The target is a DUF86 domain-containing protein from Methanomicrobiales.

Target sequence: MSKREVKLYLTDIDDAVSAIQSYTKDMTYEQLLVDRKTREAIILNFVVIGEAIKKIPQEVIDRHPEVPWKEFAGMRDKMVHGYFMISPAIIWETSRHDLAPLADAVKVLLRENA

Starting antibody Fv, with heavy (HC) and light (LC) chains each numbered sequentially: VH: EVQLVQSGAEVKKPGASVKVSCKASGYTSKWPIIHWVRQAPGQGLEWIGYIATDDDTPTYRRKFQGRVTMTADTSTSTVYMELSSLRSEDTAVYYCARKNPSIKGAIGFAYWGQGTLVTVSS VL: DVQVTQSPSSLSASVGDRVTITCRSSQSSSGKYILGKPSWYLHKPGKAPQLLIYERSKRTSGVPDRFSGSGSGTDFTLTISSLQPEDFATYYCQQYFFFGRTFGQGTKVEIK

The two are predicted to dock like this:
């Protein structure tokens, strides 16, 4: 896989993480409960993240073991197979607590491939 | 005030199953996630997994995959944890627990059930 | 799996002593994320655990200010500035990773 192809997938991840963070930054959990459009937008971005992660070479993944790469890929699988059943609480806590190491690592990787 | 009330103590033989209940009472929030934690005699606290009561798929710690089943009955505000193929090392006090959803950013367990002693002996 | 190690495993102390308990987290080969904002619990036999500290340093409502949490990276501490009779208990730290939790093995604080 070329460095250009890896950069495209890393950019997709960065954009999707930024979108989720933007959607939730001024929101409470109670607001998310009644905002189906925002929940569906967040779900779509998690699907993008998980799809892009599956395309990243293992050697790149291995540089950042602090990132829960496997967990994000697994979350995409849950969302594709059961998105009507995904708890808003799971969407909320993942969006609020689990994105930071992924965001940081992807920014580092993008700078290295610039 | 939120209270988590668990079912009573159980004595089981090796190879059997046990099902522990946890009923939420008092003024409840819409936060649906209930965790299960156990403590064997002389041991520390051990996280088992969680269920979101509005989700069909609970999440279990790998050690318990295949032996634990968590379910919910929303009509009674009750969750259940069933552990199968019991062994003597499964003797423990089992707790249900929940975070305080009113504290933004909190992930620690502010609310705990009273505990259910499960004894596995031949 | 993430490993969470407390030290000491036990200690003996007198009322009025300053007590420090450390919690160290390691990344496992599974690559799991460590939040770096542990929770601390007090646990007495026959009772449910009690949340003392969340998000590293924030006290739960009603917890006395003699309890404080600090630290950074993978190393965190719980400090009891002046031990009281009701503080003889076992203390646990807890780390978070992608909805999962891992408790330290516990630190038993006993009367000297």
């Amino acid at each position: 896989m070329s460095k250009r192809e890896v950069k495209l997938y890393l950019t997709d991840i960065d954009d999707a993480v930024s979108a989720i963070q933007s959607y939730t930054k001024d929101m409470t959990y109670e607001q998310l409960l009644v905002d189906r459009k925002t929940r569906e937008a967040i779900i779509l971005n998690f699907v993008v993240i998980g799809e892009a992660i599956k395309k990243i070479p293992q050697e790149v993944i291995d540089r950042h073991p602090e990132v829960p790469w496997k967990e994000f890929a697994g979350m995409r699988d849950k969302m594709v197979h059961g998105y009507f059943m995904i708890s808003p609480a799971i969407i909320w806590e993942t969006s609020r607590h689990d994105l930071a190491p992924l965001a940081d690592a992807v920014k580092v990787l993008l700078r290295e491939n610039a | 005030e939120v209270q988590l009330v668990q079912s009573g103590a159980e004595v089981k033989k090796p190879g059997a199953s046990v099902k522990v209940s946890c009923k939420a009472s008092g003024y409840t929030s819409k936060w649906p996630i209930i965790h299960w934690v156990r403590q064997a005699p002389g041991q520390g606290l051990e996280w088992i997994g969680y269920i979101a009561t509005d989700d069909d798929t609970p999440t279990y710690r790998r050690k318990f995959q295949g032996r634990v089943t968590m379910t919910a009955d929303t009509s009674t505000s009750t969750v259940y944890m069933e552990l199968s193929s019991l062994r003597s090392e499964d003797t423990a006090v089992y707790y249900c627990a929940r975070k305080n959803p009113s504290i933004k950013g909190a992930i620690g367990f502010a609310y705990w059930g009273q505990g259910t002693l499960v004894t596995v002996s031949s | 799996d993430v490993q969470v190690t407390q030290s000491p495993s036990s200690l003996s102390a007198s009322v009025g002593d300053r007590v420090t308990i450390t919690c160290r987290s390691s990344q496992s080969s599974s690559g799991k994320y460590i939040l770096g904002k542990p929770s601390w619990y007090l646990h007495k036999p026959g009772k449910a655990p009690q949340l003392l500290i969340y998000e590293r340093s924030k006290r739960t409502s009603g917890v006395p200010d003699r309890f404080s949490g600090s630290g950074s990276g993978t190393d965190f501490t719980l400090t009891i500035s002046s031990l009281q009779p009701e503080d003889f208990a076992t203390y646990y730290c807890q780390q978070y990773f992608f909805f999962g939790r891992t408790f330290g093995q516990g630190t038993k604080v006993e009367i000297k």

All structures and outcomes here are computed predictions, untested by experiment.

## Mutant 1

Is serine in place of HC Trp31 predicted to be better, worse or a tie?

Result: Far worse. In CDR-H1, tryptophan lies against target Tyr29, Ala89, Trp92 and Glu93. Serine yields no reliable model of the complex, suggesting that the broad ring anchors the antibody. The starting design remains the incumbent.

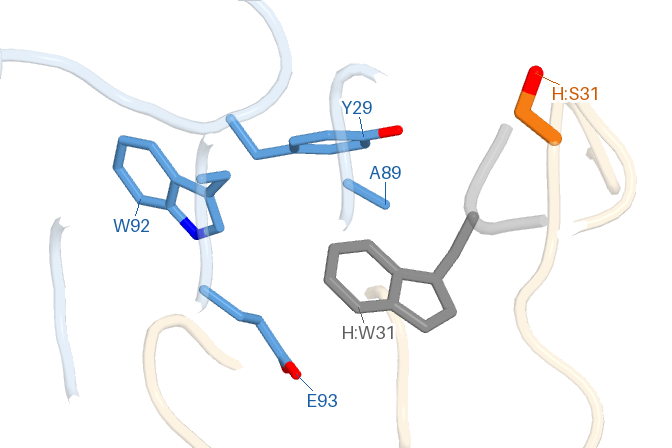
Serine (orange) in place of HC Trp31 (gray), overlaid on the earlier pose, with target Tyr29, Ala89, Trp92 and Glu93 (blue). Each close-up shows one of several predicted models, with close polar atoms joined by dashes; some don't hold up in repeat predictions, and the text doesn't count them.

## Mutant 2

With methionine in place of LC Gly31, is the antibody expected to keep, gain or lose binding?

Result: Expected to keep it, so the incumbent stays. Glycine grazes target Pro65 and Glu66. Methionine rests against Glu66, but LC Lys32 loses its salt bridge to target Glu71, perhaps cancelling any benefit.

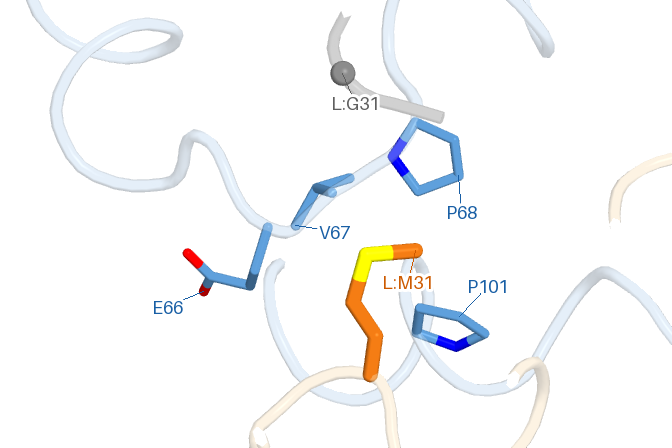
Methionine in place of LC Gly31, overlaid in the new pose, with target Glu66, Val67, Pro68 and Pro101.

## Mutant 3

Is aspartate in place of HC Gly105 likely to reinforce the interaction?

Result: Yes, reinforcement is predicted, and this becomes the incumbent. Glycine in CDR-H3 only brushes target His97. Aspartate packs against it and pairs with positively charged target Arg96, plausibly driving the gain. HC Ile33 and Ala52 also meet target Ile90, while LC Lys32 loses its salt bridge.

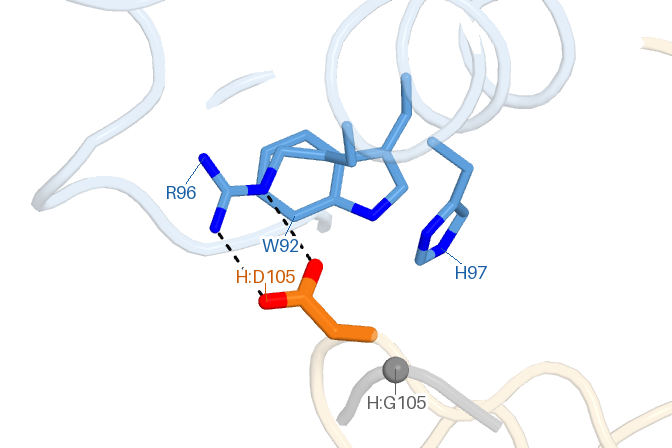
Aspartate in place of HC Gly105, with target Trp92, Arg96 and His97.

## Mutant 4

Better, worse or a tie: what is predicted for asparagine in place of HC Asp55?

Result: Better, and it is carried forward. Aspartate in CDR-H2 contacts target Ile86 and Ser87, hydrogen-bonding to the latter's backbone. Asparagine bonds to the target Met85 backbone instead, perhaps helped by its amide's ability to donate hydrogen bonds. HC Ile33 and Ala52 release target Ile90.

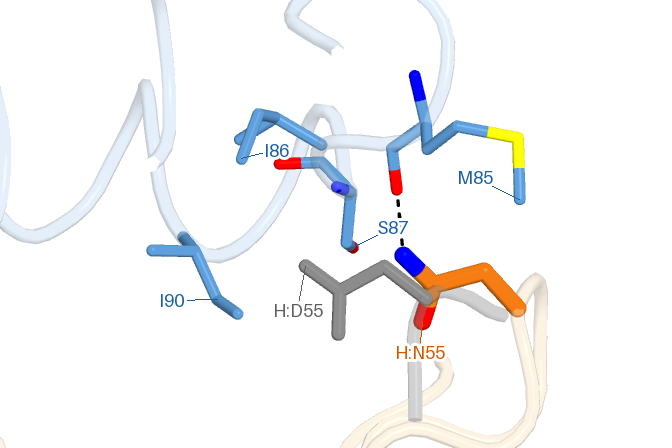
Asparagine in place of HC Asp55, with target Met85, Ile86, Ser87 and Ile90.

## Mutant 5

Should this new incumbent keep, gain or lose binding with serine in place of HC Trp31?

Result: A large loss is predicted. Without the ring against target Tyr29, Ala89, Trp92 and Glu93, the antibody again cannot be placed reliably. The adopted substitutions apparently cannot compensate.

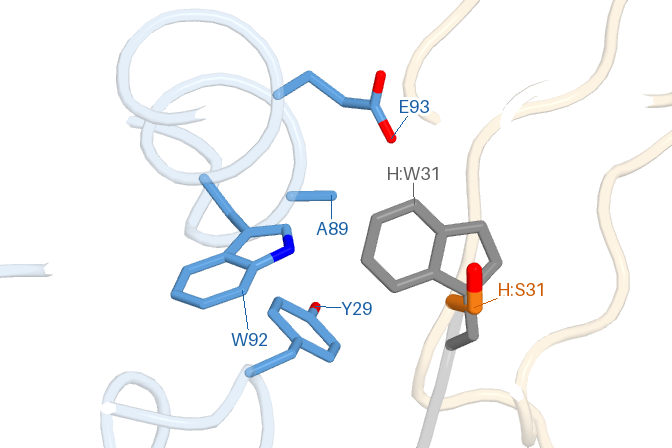
Serine in place of HC Trp31, with target Tyr29, Ala89, Trp92 and Glu93.

## Mutant 6

Does leucine in place of HC Ile33 reinforce the modelled interaction?

Result: No, it is likely left as is, and isoleucine stays. Both similarly sized hydrophobic side chains touch target Ala89. Leucine also reaches target Ile90, to no evident advantage.

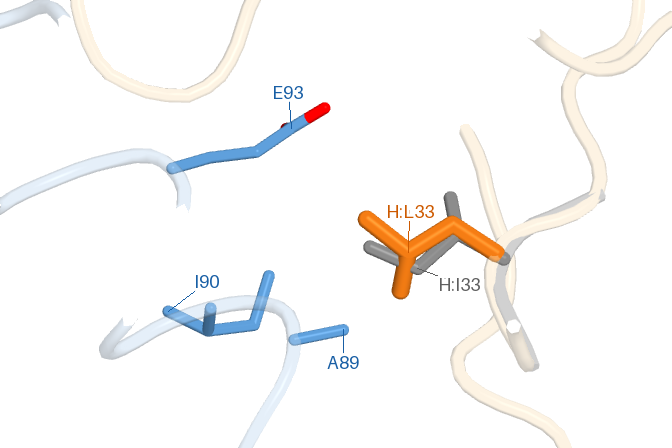
Leucine in place of HC Ile33, with target Ala89, Ile90 and Glu93.

## Mutant 7

Does arginine in place of HC Tyr50 come out better, worse or tied?

Result: Worse, by prediction. Either residue contacts target Ile90, but HC Lys99 loses its salt bridge to target Glu93, and LC Tyr96 its hydrogen bond and packing with target Asp98. The added charge may unsettle these polar pairings.

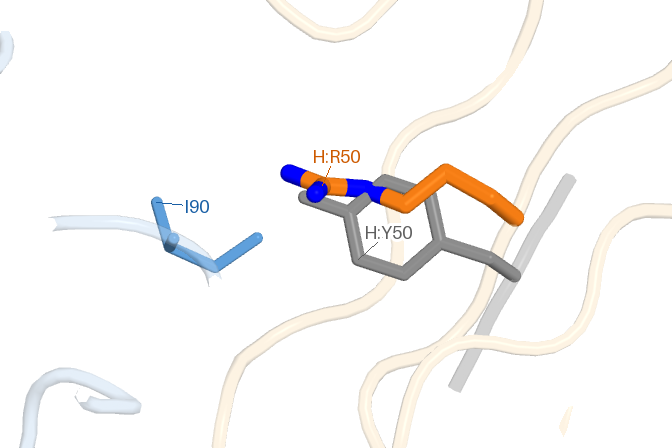
Arginine in place of HC Tyr50, with target Ile90.

## Mutant 8

Is binding likely to be kept, gained or lost with valine in place of LC Lys32?

Result: Predicted to be kept, and the incumbent stands. Lysine by now only skims target Pro65 and Glu66, so there seems little to lose. Valine skims Glu66, and LC Tyr33 settles against that residue.

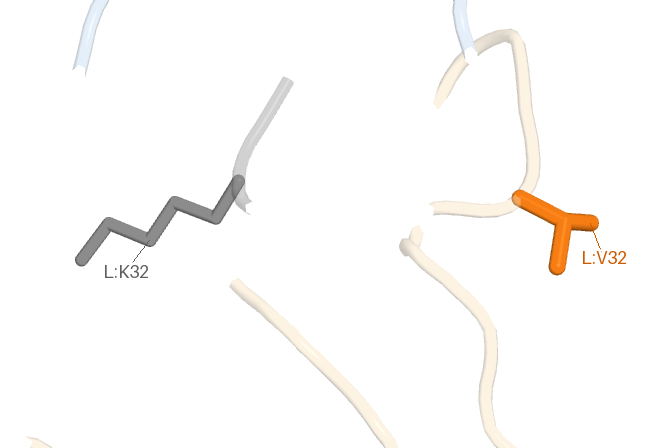
Valine in place of LC Lys32, overlaid in the new pose, with no target residue near enough to draw.

## Mutant 9

Would leucine in place of LC Phe98 reinforce the interaction?

Result: No, it is predicted to undermine it. The CDR-L3 ring nestles among target Pro68, Glu71, Phe72, Met75, Thr94 and Asp98. Leucine loses Phe72, Met75 and Thr94, suggesting that this site needs size and shape as well as hydrophobicity.

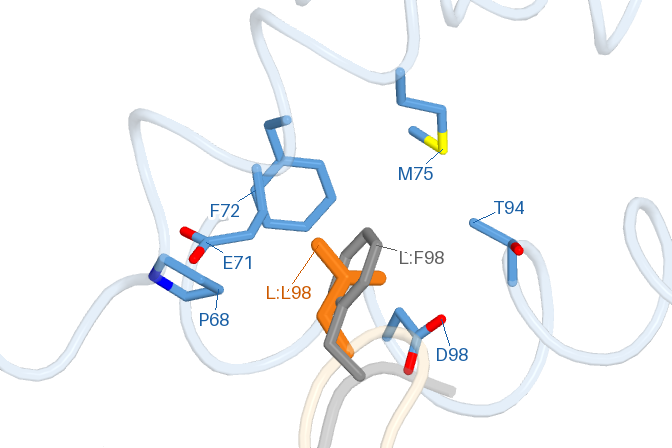
Leucine in place of LC Phe98, with target Pro68, Glu71, Phe72, Met75, Thr94 and Asp98.

## Mutant 10

Which prediction fits proline in place of HC Asp105: better, worse or a tie?

Result: Worse. Proline still touches target His97 but forfeits the backbone hydrogen bond to it and the salt bridge to target Arg96, consistent with having neither an amide hydrogen nor a charge. HC Lys104 also loses its hold on target Lys25, Met27 and Trp92, although LC Tyr33 gains contact with target Glu66.

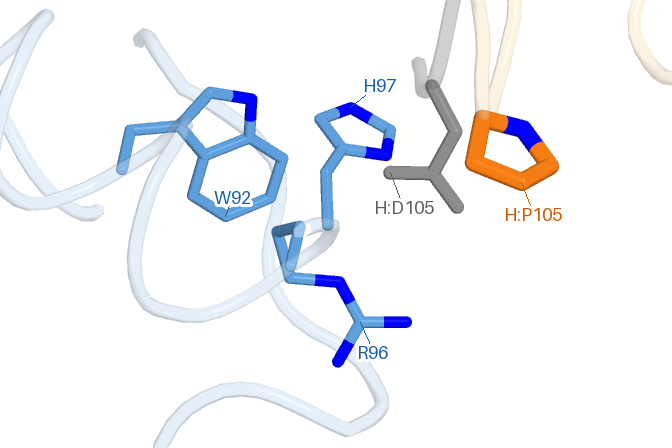
Proline in place of HC Asp105, with target Trp92, Arg96 and His97.

## Mutant 11

Given histidine in place of LC Leu35, should the antibody keep, gain or lose binding?

Result: Expected to keep it, leaving the incumbent unchanged. Leucine has no consistent target contact and histidine merely brushes target His97, so the position appears peripheral.

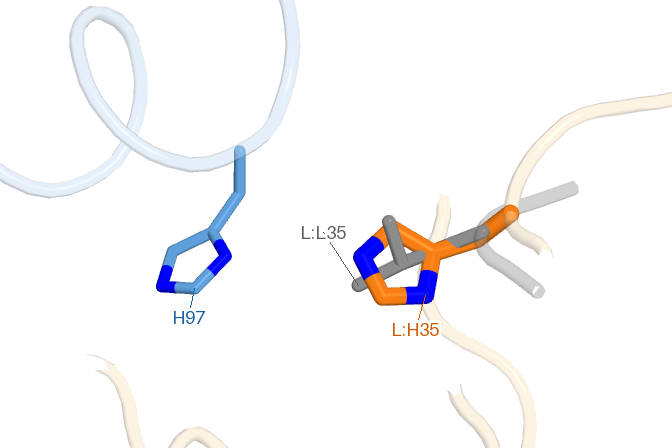
Histidine in place of LC Leu35, with target His97.

## Mutant 12

Is the interaction likely to be reinforced by isoleucine in place of HC Asp54?

Result: No, it is predicted to be severely undermined. Aspartate sits against target Ser87 and hydrogen-bonds to it, which a nonpolar side chain cannot do. That explanation is tentative, since the mutant has no dependable modelled placement.

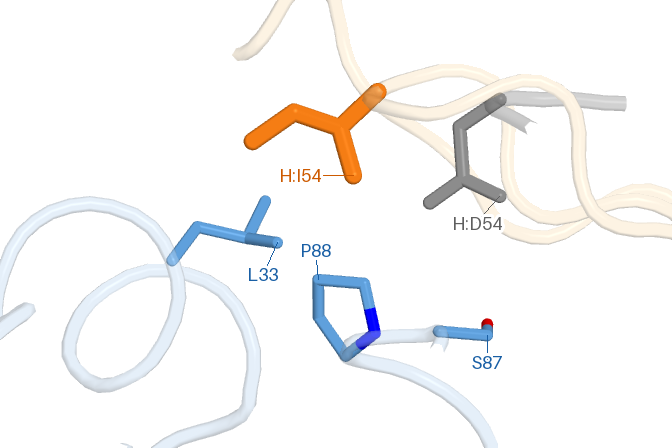
Isoleucine in place of HC Asp54, with target Leu33, Ser87 and Pro88.

## Mutant 13

Is lysine in place of HC Asp54 predicted to be better, worse or a tie?

Result: Worse. Lysine trades the bond to target Ser87 for contact with target Leu33, and the antibody appears to slide. HC Trp31 leaves target Tyr29, Ala89 and Trp92 for Leu33. New contacts from HC Ser29 to target Glu30 and HC Ile33 to target Tyr29 seem insufficient compensation.

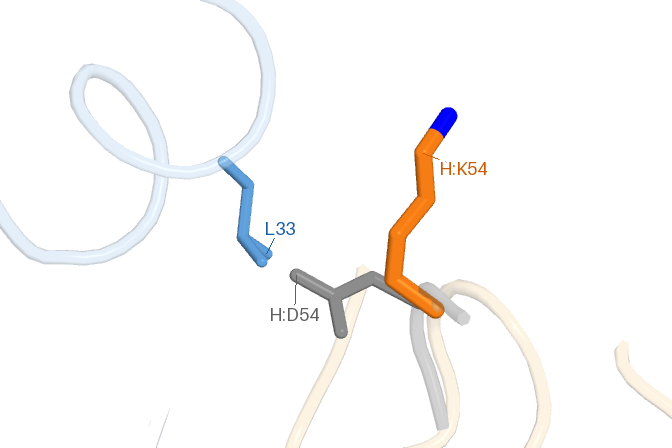
Lysine in place of HC Asp54, overlaid in the new pose, with target Leu33.

## Mutant 14

Is binding expected to hold, rise or fall with glycine in place of LC Phe99?

Result: Expected to rise, making this the incumbent. Phenylalanine presses against target Met75 and Ile90, whereas glycine scarcely reaches target Glu93 and Asp98. These contacts do not explain the gain; less bulk or more flexibility may let CDR-L3 settle better.

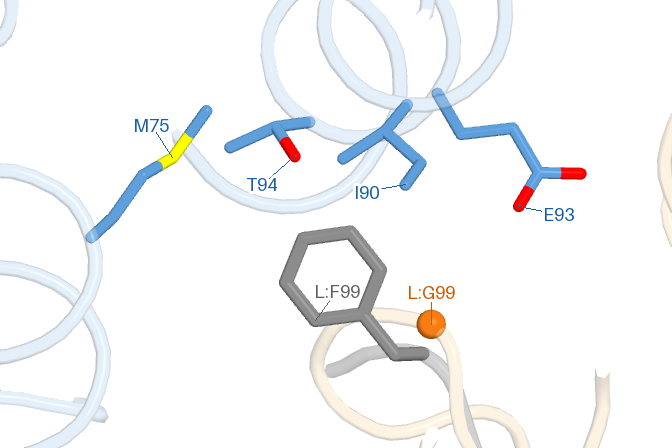
Glycine in place of LC Phe99, with target Met75, Ile90, Glu93 and Thr94.

## Mutant 15

Does threonine in place of HC Asp105 reinforce the modelled interaction?

Result: No, it is predicted to weaken it. Neutral threonine only grazes target Arg96 and His97, giving up the salt bridge and backbone hydrogen bond. HC Lys104 also loses its bond to target Met27. As with glycine and proline, the missing charge probably matters.

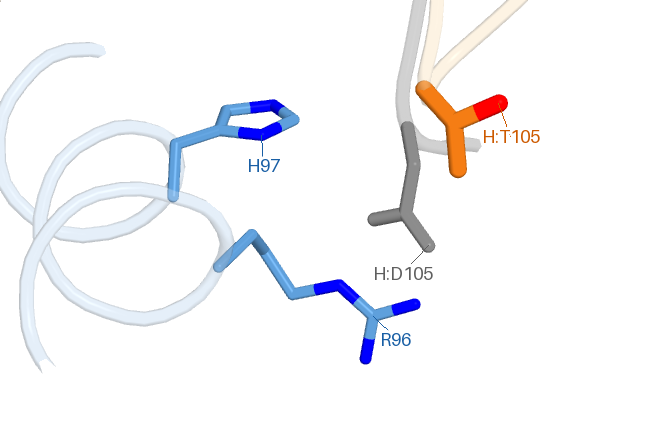
Threonine in place of HC Asp105, with target Arg96 and His97.

## What the predictions favor

The best design is mutant 14, predicted to be far better than the start. It carries aspartate in place of HC Gly105, asparagine in place of HC Asp55 and glycine in place of LC Phe99.

Final sequence: VH: EVQLVQSGAEVKKPGASVKVSCKASGYTSKWPIIHWVRQAPGQGLEWIGYIATDNDTPTYRRKFQGRVTMTADTSTSTVYMELSSLRSEDTAVYYCARKNPSIKDAIGFAYWGQGTLVTVSS VL: DVQVTQSPSSLSASVGDRVTITCRSSQSSSGKYILGKPSWYLHKPGKAPQLLIYERSKRTSGVPDRFSGSGSGTDFTLTISSLQPEDFATYYCQQYFFGGRTFGQGTKVEIK

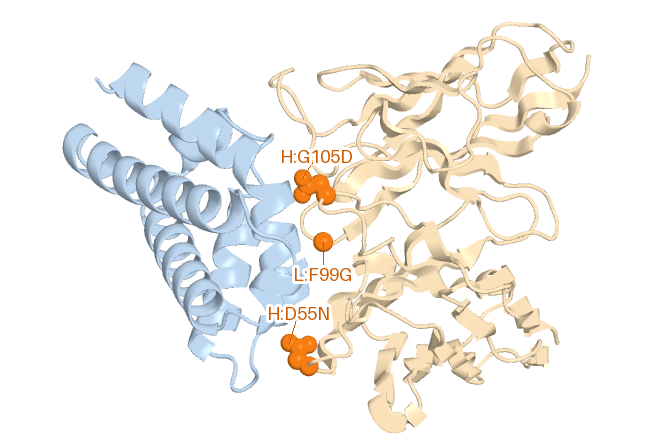
The final complex, with the target pale blue, the antibody pale orange and side chains differing from the start as orange spheres.

The predictions favor two aromatic anchors: HC Trp31 against target Tyr29 and Trp92, and LC Phe98 against target Phe72, Met75 and Thr94. They also favor a negative charge at HC 105 facing target Arg96, and short hydrogen-bonding side chains, HC Asp54 and Asn55, along the target's Met85 to Ser87 loop. In the final model, HC Lys99 and LC Arg101 pair with target Glu93, LC Tyr96 bonds to target Asp98, and HC Lys104 bonds to the target backbone at Lys25 and Met27.

Glycine is preferred to phenylalanine at LC 99, while the substitutions tried in CDR-L1 and at HC 33 matter little. The predictions argue against shrinking either anchor, removing the charge at HC 105, putting isoleucine or lysine at HC 54, or introducing arginine at HC 50.